# Editing an antibody against chorismate mutase

Target, chorismate mutase: MPDDIGVISMVTKAVRGAIKVEDNRAMLIQEASIRLMKELITRNSIAEMDVVSIIFSITKDLTRLNPATSLRSIGFHEIPLFCVQEAFIEGQHSRIIRVLLTFNADEEKTPQPVYLNGAEILRPDLTA

Starting antibody Fv, with its heavy and light chains each numbered sequentially: VH: QVQLLESGAVLARPGTSVKISCKASGFRFTSSTFHWVKQRPGQGLEWIGGNNMYNGITMYDPKFQGRVTITADTSTSTVFMELSSLRSEDTAVYYCARSGLFLEMYWGQGTLVTVSS VL: DIQMTQSPSSLSASVGDRVTITCKASQDVGRYFSWYQQKPEKAPKSLIYYTDFLADGVPSRFSGSGSGTDYTLTISSLQPEDFATYYCLQLNSPPLTFGGGTKVEIK

Backbone model:
Amino acid sequence: MPDDIGVISMVTKAVRGAIKVEDNRAMLIQEASIRLMKELITRNSIAEMDVVSIIFSITKDLTRLNPATSLRSIGFHEIPLFCVQEAFIEGQHSRIIRVLLTFNADEEKTPQPVYLNGAEILRPDLTA
Amino acid sequence: QVQLLESGAVLARPGTSVKISCKASGFRFTSSTFHWVKQRPGQGLEWIGGNNMYNGITMYDPKFQGRVTITADTSTSTVFMELSSLRSEDTAVYYCARSGLFLEMYWGQGTLVTVSS
Amino acid sequence: DIQMTQSPSSLSASVGDRVTITCKASQDVGRYFSWYQQKPEKAPKSLIYYTDFLADGVPSRFSGSGSGTDYTLTISSLQPEDFATYYCLQLNSPPLTFGGGTKVEIK
Repeated sequence: MPDDIGVISMVTKAVRGAIKVEDNRAMLIQEASIRLMKELITRNSIAEMDVVSIIFSITKDLTRLNPATSLRSIGFHEIPLFCVQEAFIEGQHSRIIRVLLTFNADEEKTPQPVYLNGAEILRPDLTA
Repeated sequence: QVQLLESGAVLARPGTSVKISCKASGFRFTSSTFHWVKQRPGQGLEWIGGNNMYNGITMYDPKFQGRVTITADTSTSTVFMELSSLRSEDTAVYYCARSGLFLEMYWGQGTLVTVSS
Repeated sequence: DIQMTQSPSSLSASVGDRVTITCKASQDVGRYFSWYQQKPEKAPKSLIYYTDFLADGVPSRFSGSGSGTDYTLTISSLQPEDFATYYCLQLNSPPLTFGGGTKVEIK
């Protein structure tokens, strides 16, 4: 029985998230980044050892703090963290932090995206 | 799963030293900060010091500076605390703890050190 | 050093009561704040970390709140298994400092 249920295959998966930040303030960017990451990890039951990498993007109106710095201060020491600026497009939503979290999981795992604090309008339902 | 297993209870005489261990598993040892916490019988919790395994920095509460040494062995995923010049007020349970992602603290079972004169 | 004033030092309450425990820090500790439960002869157990994140497996009747210097642990409906001693901890700056503890007794 080559695919007996007794053997679990681990594969690399990714999950998306976004949060709207109330204002361009370092503390608010920090709190939003940390809350988004906490929800992603919790909702997807991700173990610390299974995290592969974290990529943030921020809209250009968020200038007071790098989300990756926020995570370094709370134990994300060795996990690869990267942050880019979201390309400016006229009419884009303001003050958005987005994240792509890459992790190892059972191949049957269905990633559960997280959209918080007004970012729910960014859900990929139509485009996914 | 995160596990911290401490070494067994110690009976020591005043003026000697004790070294207790904390074996860690279930997380990336080199990305952790470890802590040692003292609790005297019937008393509260008191931070002794900590060791950040990522940058190698060790810090101590001034009350313990000079008598305590916190070390680690990465190859065995083990953290140690040595307390010297023991006196009766050092009788306590000594906990190791680990702060992980989001600074959540995970605790060992504690090691009873009894200093009898 | 940041001093933590925890109050009350003890309280008695009935099953079903709402219980509130407070800690006041001598200076701003931001979000670097946690709560622990300790039963006799047991290691402390994480309840709340990062001010208001609920630790895994902790019932939702526990909640944390606060900012700056004033922090609160709330138990919305006390259960028999909740009598224990509760400690706050600031992790903003070394030395890390605990509150003096609150012993919760069931009437």

All structures and effects described here came from computation, and none was measured in an experiment.

## Variant 1

The first edit put tryptophan in place of heavy Arg28, which hydrogen-bonded to the backbone of target Met49 and Val51. The variant outperformed the starting design in silico and became the parent sequence.

Trp28 lay against target Glu48, Met49 and Glu78, so its broad ring may have more than repaid the lost hydrogen bonds. Elsewhere, light Asp52 gained a salt bridge to target Arg35, light Arg31 came near that same positive charge, and heavy Tyr54 left target Glu78.

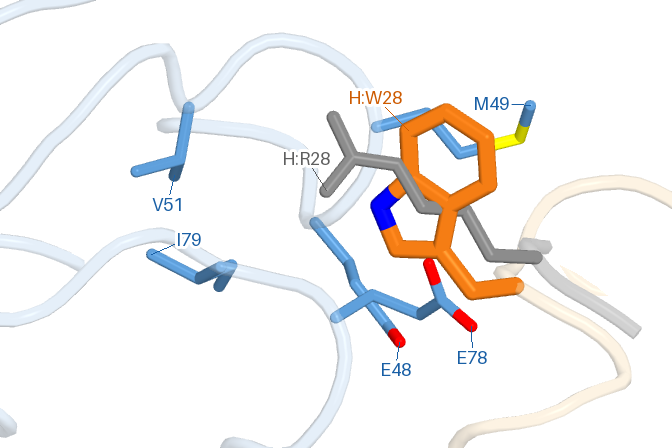
Tryptophan in place of heavy Arg28 near target Glu48, Met49, Val51 and Glu78, with the old side chain gray, the new one orange and the target blue. Dashes in these pictures mark polar contacts in a single prediction; the text follows the consensus of the predictions, so the two can differ.

## Variant 2

Lysine went in place of heavy Arg98 and phenylalanine in place of light Asp52, which formed salt bridges with target Glu48 and Arg35, respectively. The result was expected to be a weaker binder, and the parent sequence was kept.

Lys98 still paired with Glu48, but Phe52 only grazed target Glu31, which also lost its packing with light Tyr50. The missing bridge to Arg35 was a plausible cause, although lysine may also have been a poorer partner for Glu48.

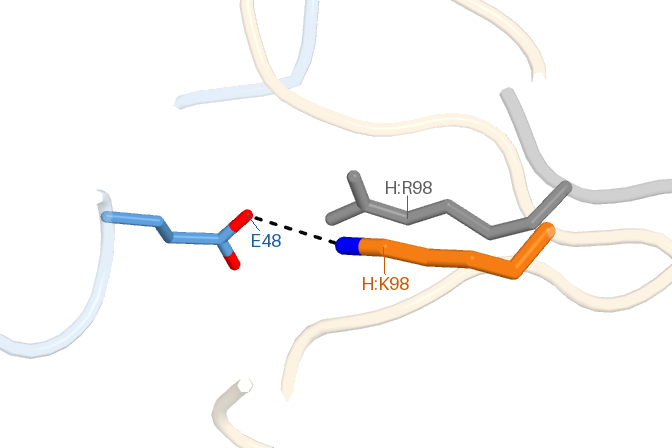
Lysine in place of heavy Arg98, beside target Glu48.

## Variant 3

The heavy chain received isoleucine in place of Tyr54, glutamine in place of Phe102 and valine in place of Leu103. Tyr54 touched target His77, and Leu103 touched target Ile74. Phe102, in CDR-H3, nestled among target Ile34, Met37, Lys38, Ile41, Ile74 and Phe76, with a backbone hydrogen bond to Ile74.

By the model, this variant was far less likely to bind, and it was discarded. It could not be placed reliably on the target. Polar glutamine in a largely hydrophobic pocket was the main suspect, though the edits were not separated.

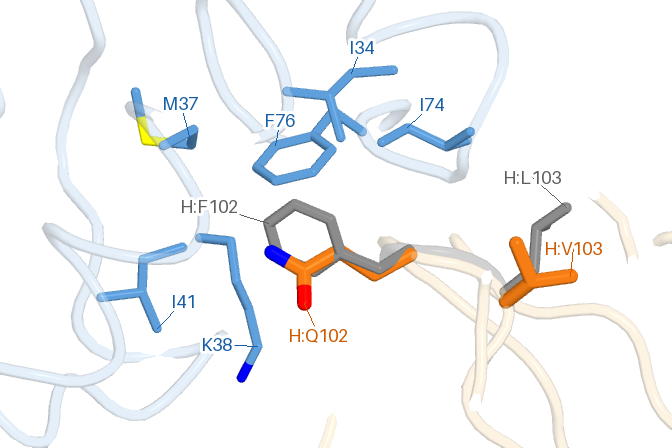
Glutamine and valine in place of heavy Phe102 and Leu103, laid onto the earlier pose near target Ile34, Met37, Ile41, Ile74 and Phe76.

## Variant 4

Arginine was introduced in place of both heavy Leu101, which rested on target Glu48, Phe76 and Ile79, and light Tyr32, which brushed target Gln30 and Ile74. The pair was expected neither to help nor to hurt, so the parent sequence stood.

Arg101 stayed against Glu48 and Phe76 and hydrogen-bonded to the Glu48 backbone, while Arg32 bonded to target Ser73. These gains may have been cancelled by lost packing between position 101 and Ile79, and between heavy Trp28 and Glu48.

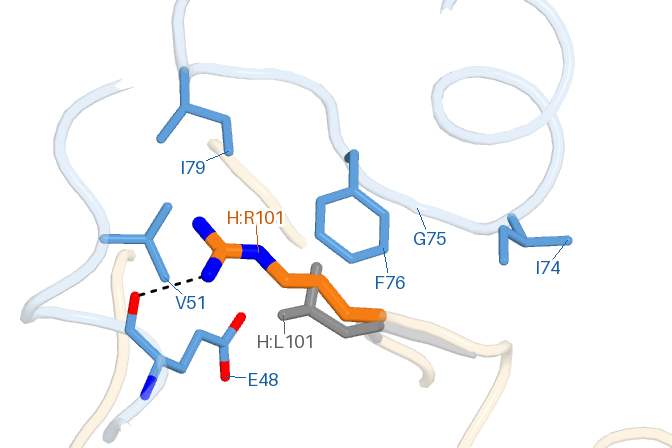
Arginine in place of heavy Leu101, among target Glu48, Phe76 and Ile79.

## Variant 5

The light chain took threonine in place of framework residue Tyr49, a hydrogen-bond partner of target Lys38, and methionine in place of Tyr50, which bonded to target Glu31 and leaned on Glu31 and Ile34. The variant was about level by the score and was not adopted.

Thr49 made no lasting contact, but the backbone of light Leu54 picked up Lys38, and Met50 settled against target Ile34 and Ile74. These substitute contacts apparently made up for the tyrosines.

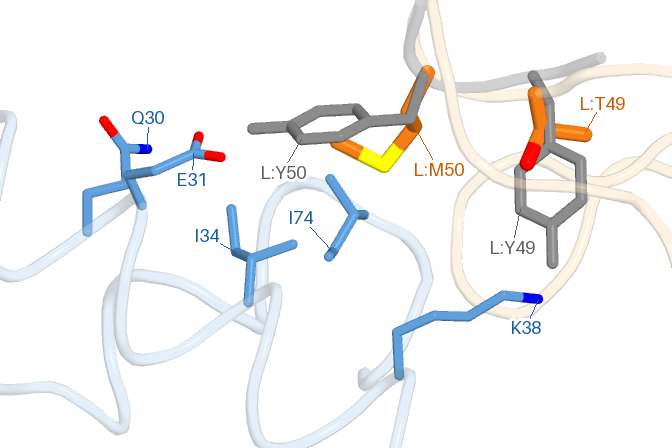
Threonine and methionine in place of light Tyr49 and Tyr50, near target Glu31, Ile34, Lys38 and Ile74.

## Variant 6

This variant had arginine in place of heavy Trp28, phenylalanine in place of heavy Leu101 and arginine in place of light Tyr32. Trp28 covered target Glu48, Met49 and Glu78; Leu101 met Glu48, Phe76 and Ile79; Tyr32 skimmed Gln30 and Ile74.

It was expected to be a stronger binder and became the new parent sequence. Phe101 kept leucine's partners, reached target Ile41 and Val51 too, and hydrogen-bonded to Glu48 through its backbone. Arg32 bonded to the side chain and backbone of target Ser73, and Arg28 recovered its original hydrogen bonds. Fuller filling of a hydrophobic hollow by Phe101 was an attractive explanation, but credit belonged to the combination.

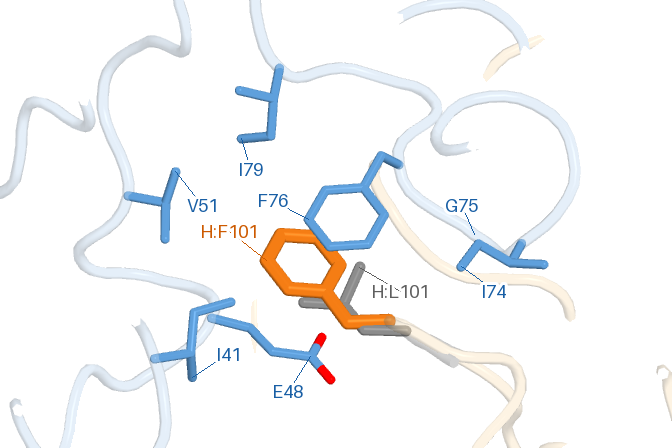
Phenylalanine in place of heavy Leu101, among target Ile41, Glu48, Val51, Phe76 and Ile79.

## Variant 7

The edits were histidine in place of heavy Phe102, valine in place of heavy Leu103 and threonine in place of light Arg31. The old residues filled the hydrophobic pocket, touched target Ile74 and formed a salt bridge with target Glu31, respectively.

The variant underperformed badly in silico and was dropped. No dependable pose emerged. Histidine is aromatic but smaller and more polar than phenylalanine, and probably suited the pocket poorly; the shorter valine and missing charge could have added to the loss.

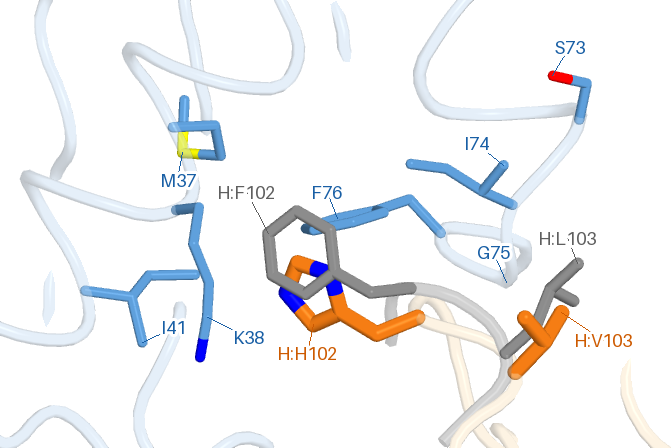
Histidine and valine in place of heavy Phe102 and Leu103, laid onto the earlier pose near target Met37, Ile41, Ile74 and Phe76.

## Variant 8

Arginine went in place of heavy Tyr54, which lay against target His77 and Glu78. Histidine went in place of both heavy Arg98 and light Arg31, the salt-bridge partners of target Glu48 and Glu31. Together the edits were expected to hurt, and none was kept.

Arg54 retained tyrosine's contacts, but His98 hardly reached Glu48, and His31 held Glu31 with a hydrogen bond and no salt bridge. Being short and mostly uncharged, histidine was probably a poor stand-in opposite these glutamates.

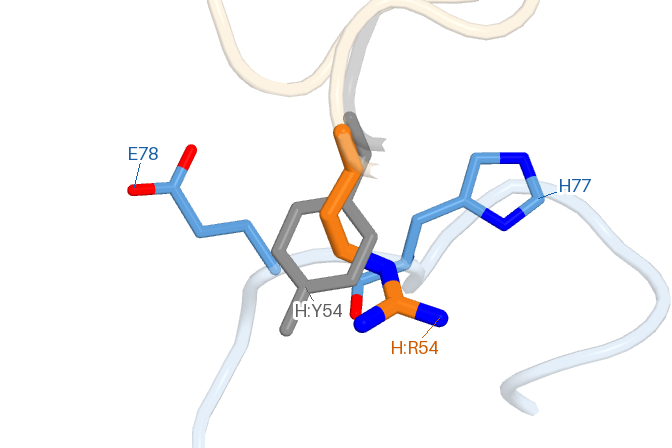
Arginine in place of heavy Tyr54, beside target His77 and Glu78.

## Variant 9

Next came glutamine in place of heavy Tyr54, serine in place of heavy Gly100 and isoleucine in place of light Phe53. Tyr54 contacted target His77 and Glu78, Gly100 sat just within reach of Glu48, Ile74 and Gly75, and Phe53 lay over Ile34 and Lys38.

The variant was far inferior by the score and was set aside. Its position on the target was uncertain, leaving no contacts to explain the drop. Serine might have crowded or reshaped CDR-H3, or isoleucine might have covered the target helix less well.

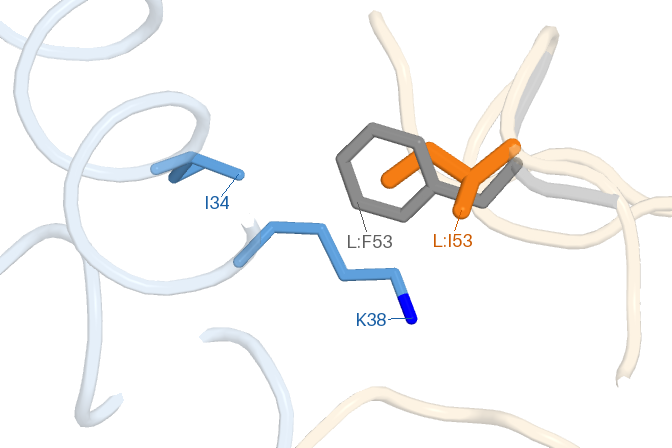
Isoleucine in place of light Phe53, laid onto the earlier pose beside target Ile34 and Lys38.

## Variant 10

Leucine was tried in place of heavy Arg28, which bonded to the backbone of target Met49 and Val51, along with glutamine in place of light Tyr49, which bonded to and rested on target Lys38. The variant was about as likely to bind, by the model, and the parent sequence remained.

Leu28 kept contact with Met49, Gln49 found no steady partner, and light Phe53 gained contact with target Arg35. The hydrogen bonds of both old residues seemed dispensable, perhaps because water can satisfy polar groups at an interface's edge.

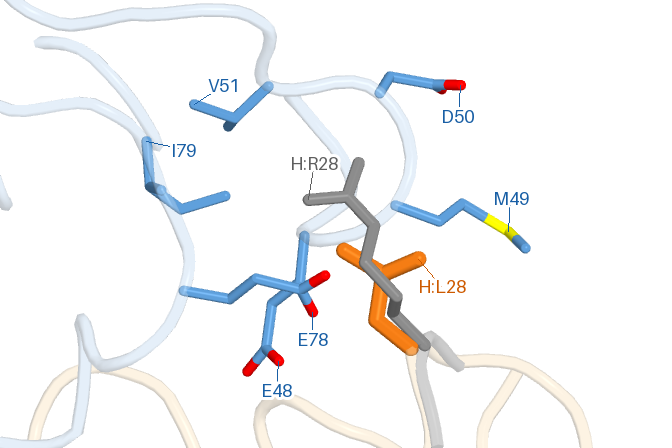
Leucine in place of heavy Arg28, near target Met49 and Val51.

## Variant 11

Asparagine went in place of heavy Phe101, and aspartate in place of both heavy Phe102 and light Tyr50. The phenylalanines covered the hydrophobic surface around target Ile41 and Phe76, while Tyr50 bonded to target Glu31 and touched Ile34 and Ile74.

This was expected to be a much weaker binder and was rejected. The model found no convincing way to seat it. Burying small polar or charged groups against hydrophobic residues is costly, and Asp50 could also have repelled Glu31.

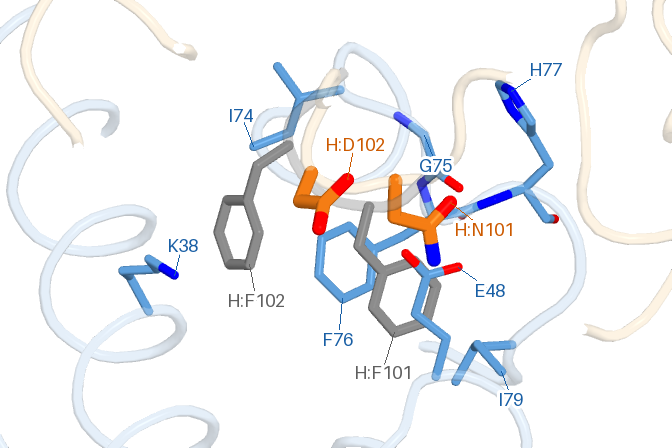
Asparagine and aspartate in place of heavy Phe101 and Phe102, laid onto the earlier pose near target Lys38, Glu48, Ile74 and Phe76.

## Variant 12

The edits put leucine in place of heavy Phe101, tyrosine in place of heavy Leu103 and leucine in place of light Arg31. Phe101 filled the hollow lined by target Ile41, Val51, Phe76 and Ile79, Leu103 touched Ile74, and Arg31 paired with Glu31. In silico the variant underperformed by a wide margin, so it was not carried forward.

Leu101 lost Ile41, Val51 and Ile79, and Leu31 scarcely met Glu31. Tyr103 bonded to the backbone of target Ser73, but light Arg32 lost a bond to that serine and light Tyr50 lost Glu31. The bulkier tyrosine may have disturbed its neighbors, compounding the lost packing and charge.

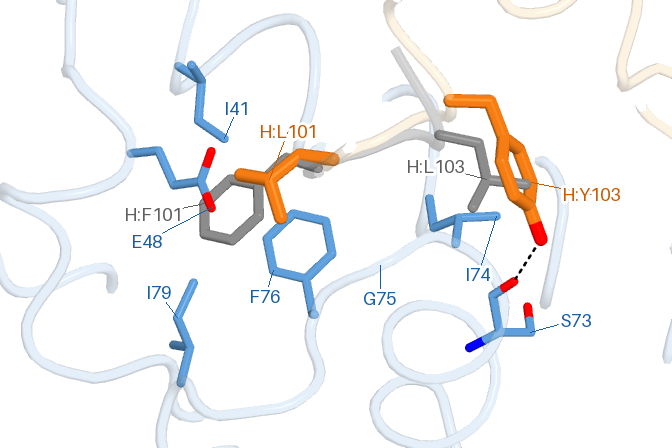
Leucine and tyrosine in place of heavy Phe101 and Leu103, near target Ile41, Ser73, Ile74, Phe76 and Ile79.

## Variant 13

Glycine in place of heavy Tyr54 removed the ring that met target His77 and Glu78, and lysine in place of light Arg31 changed the partner of target Glu31. The variant performed on a par with the parent sequence in silico and did not replace it.

Gly54 made only glancing contact, while Lys31 preserved the salt bridge. This suggested that Tyr54 contributed little and that either positive side chain could serve opposite Glu31.

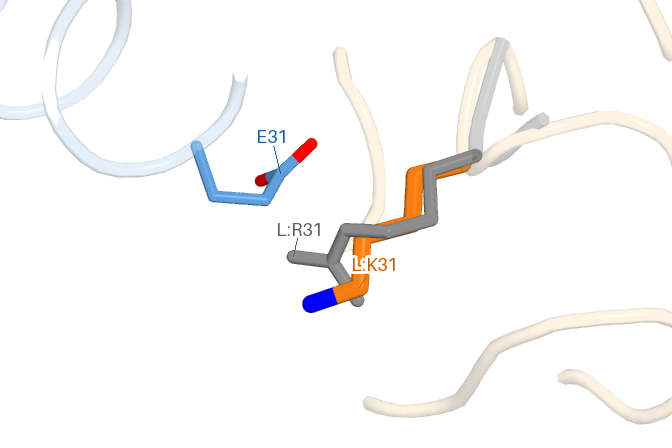
Lysine in place of light Arg31, beside target Glu31.

## Variant 14

Glycine went in place of heavy Ser31, which hydrogen-bonded to target Glu78, and asparagine in place of light Gly30, which only just reached target Gln30. The variant proved superior by the score and became the parent sequence.

Gly31 merely brushed target Gly75, His77 and Glu78, but Asn30 hydrogen-bonded to Gln30. Light Tyr50 also bonded to Gln30, and light Arg32 gained contact with target Ile74. A closer light-chain fit may have outweighed the lost serine bond, although glycine could have helped by making room.

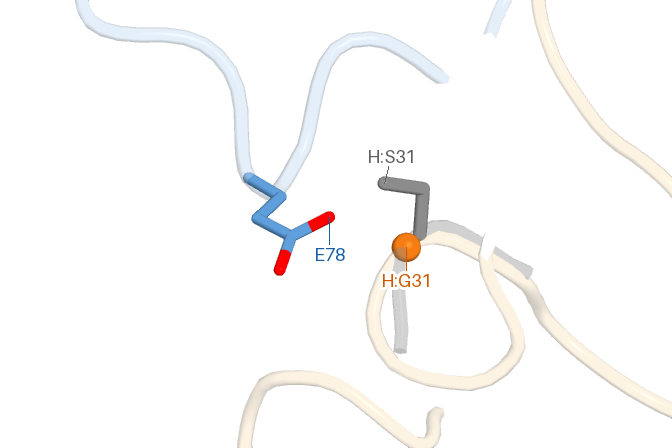
Glycine in place of heavy Ser31, beside target Glu78.

## Variant 15

The heavy chain took aspartate in place of Phe101 and methionine in place of Phe102, the rings that flanked target Ile41 and Phe76. These edits were expected to hurt severely and were abandoned.

The antibody shifted, and neither new residue held a stable contact. Heavy Leu103 lost its backbone bond to target Ile74, and light Asn30 and Tyr50 let go of target Gln30. Aspartate probably clashed in character with both the hydrophobic hollow and nearby Glu48, while flexible methionine may have anchored less well than a ring.

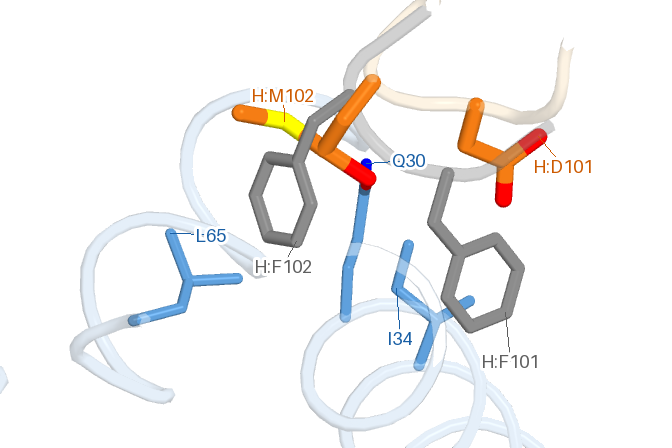
Aspartate and methionine in place of heavy Phe101 and Phe102, with the old binder laid onto the new pose and target Gln30, Ile34 and Leu65 drawn.

## Variant 16

This variant carried leucine in place of heavy Phe101, tyrosine in place of light Asn30 and lysine in place of light Arg31. The old residues filled the hollow by target Ile41 and Val51, bonded to target Gln30 and paired with target Glu31, respectively. By the model it was less likely to bind, and the parent sequence stayed.

Leu101 fell short of Ile41 and Val51, and Tyr30 only skimmed target Met27 and Gln30. Since Lys31 kept the salt bridge and had been tolerated in variant 13, the other edits were the likelier causes.

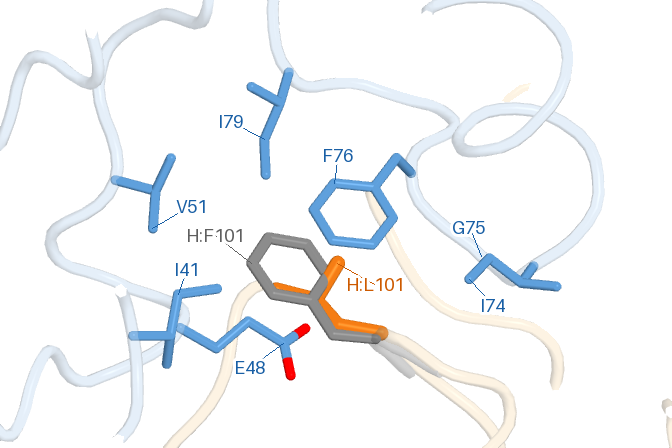
Leucine in place of heavy Phe101, among target Ile41, Glu48, Val51, Phe76 and Ile79.

## Variant 17

Valine went in place of heavy Asn52, which faintly touched target His77, and leucine in place of heavy Phe102, the occupant of the hydrophobic pocket. The variant was inferior by the score and was not kept.

Val52 had no consistent contact. Leu102 retained target Lys38, Ile74 and Phe76 and the backbone bond, but lost Ile34, Met37 and Ile41. Heavy Phe101 also lost Ile41, and heavy Leu103 its backbone bond to Ile74. Leucine seemed hydrophobic enough to hold the pose but too small to fill the pocket.

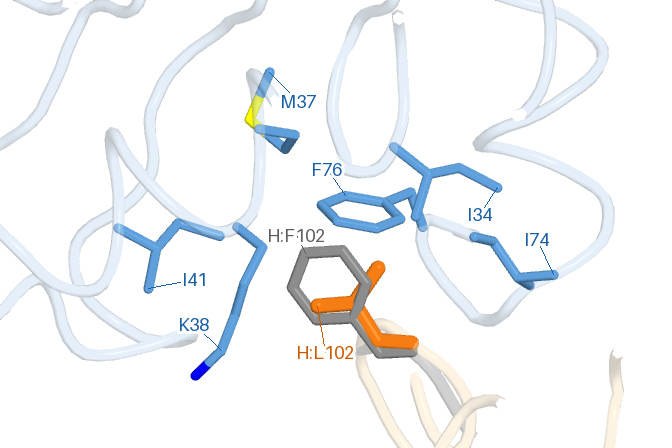
Leucine in place of heavy Phe102, among target Ile34, Met37, Lys38, Ile41, Ile74 and Phe76.

## What the predictions favored

The best design was variant 14, which had a confidently modelled interface and was expected to be a much stronger binder than the start. Its net edits were glycine in place of heavy Ser31, phenylalanine in place of heavy Leu101, asparagine in place of light Gly30 and arginine in place of light Tyr32.

Final sequence: VH: QVQLLESGAVLARPGTSVKISCKASGFRFTGSTFHWVKQRPGQGLEWIGGNNMYNGITMYDPKFQGRVTITADTSTSTVFMELSSLRSEDTAVYYCARSGFFLEMYWGQGTLVTVSS VL: DIQMTQSPSSLSASVGDRVTITCKASQDVNRRFSWYQQKPEKAPKSLIYYTDFLADGVPSRFSGSGSGTDYTLTISSLQPEDFATYYCLQLNSPPLTFGGGTKVEIK

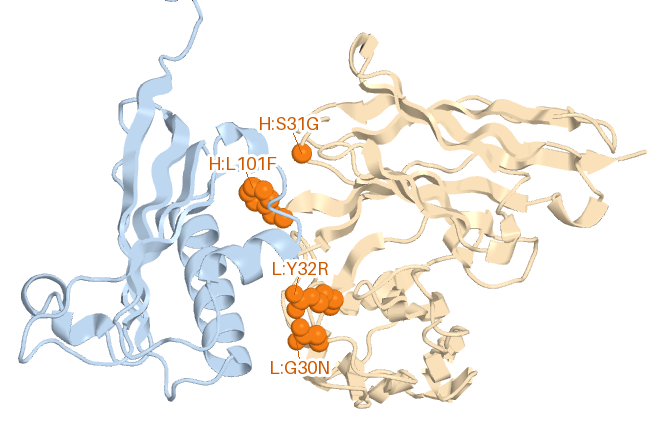
The final complex, with the target pale blue, the binder pale orange and side chains that differ from the start as orange spheres.

The predictions favored large hydrophobic rings at the tip of CDR-H3: heavy Phe102 among target Ile34, Met37, Ile41, Ile74 and Phe76, and heavy Phe101 reaching Ile41, Val51 and Ile79. Beside them, heavy Leu103 rested on Ile74.

Around this core they favored positive side chains at heavy 98 and light 31, opposite target Glu48 and Glu31, and hydrogen-bonding side chains at light 30 and 32, facing target Gln30 and Ser73. Heavy 28 and 54 and light 49 accepted quite different residues.

Because most edits came in groups, the warnings were inferences. The predictions argued against shrinking either phenylalanine, putting small polar or acidic residues in their place, and giving up salt bridges. Every variant that altered heavy Phe102 fared worse, making it the residue most worth preserving.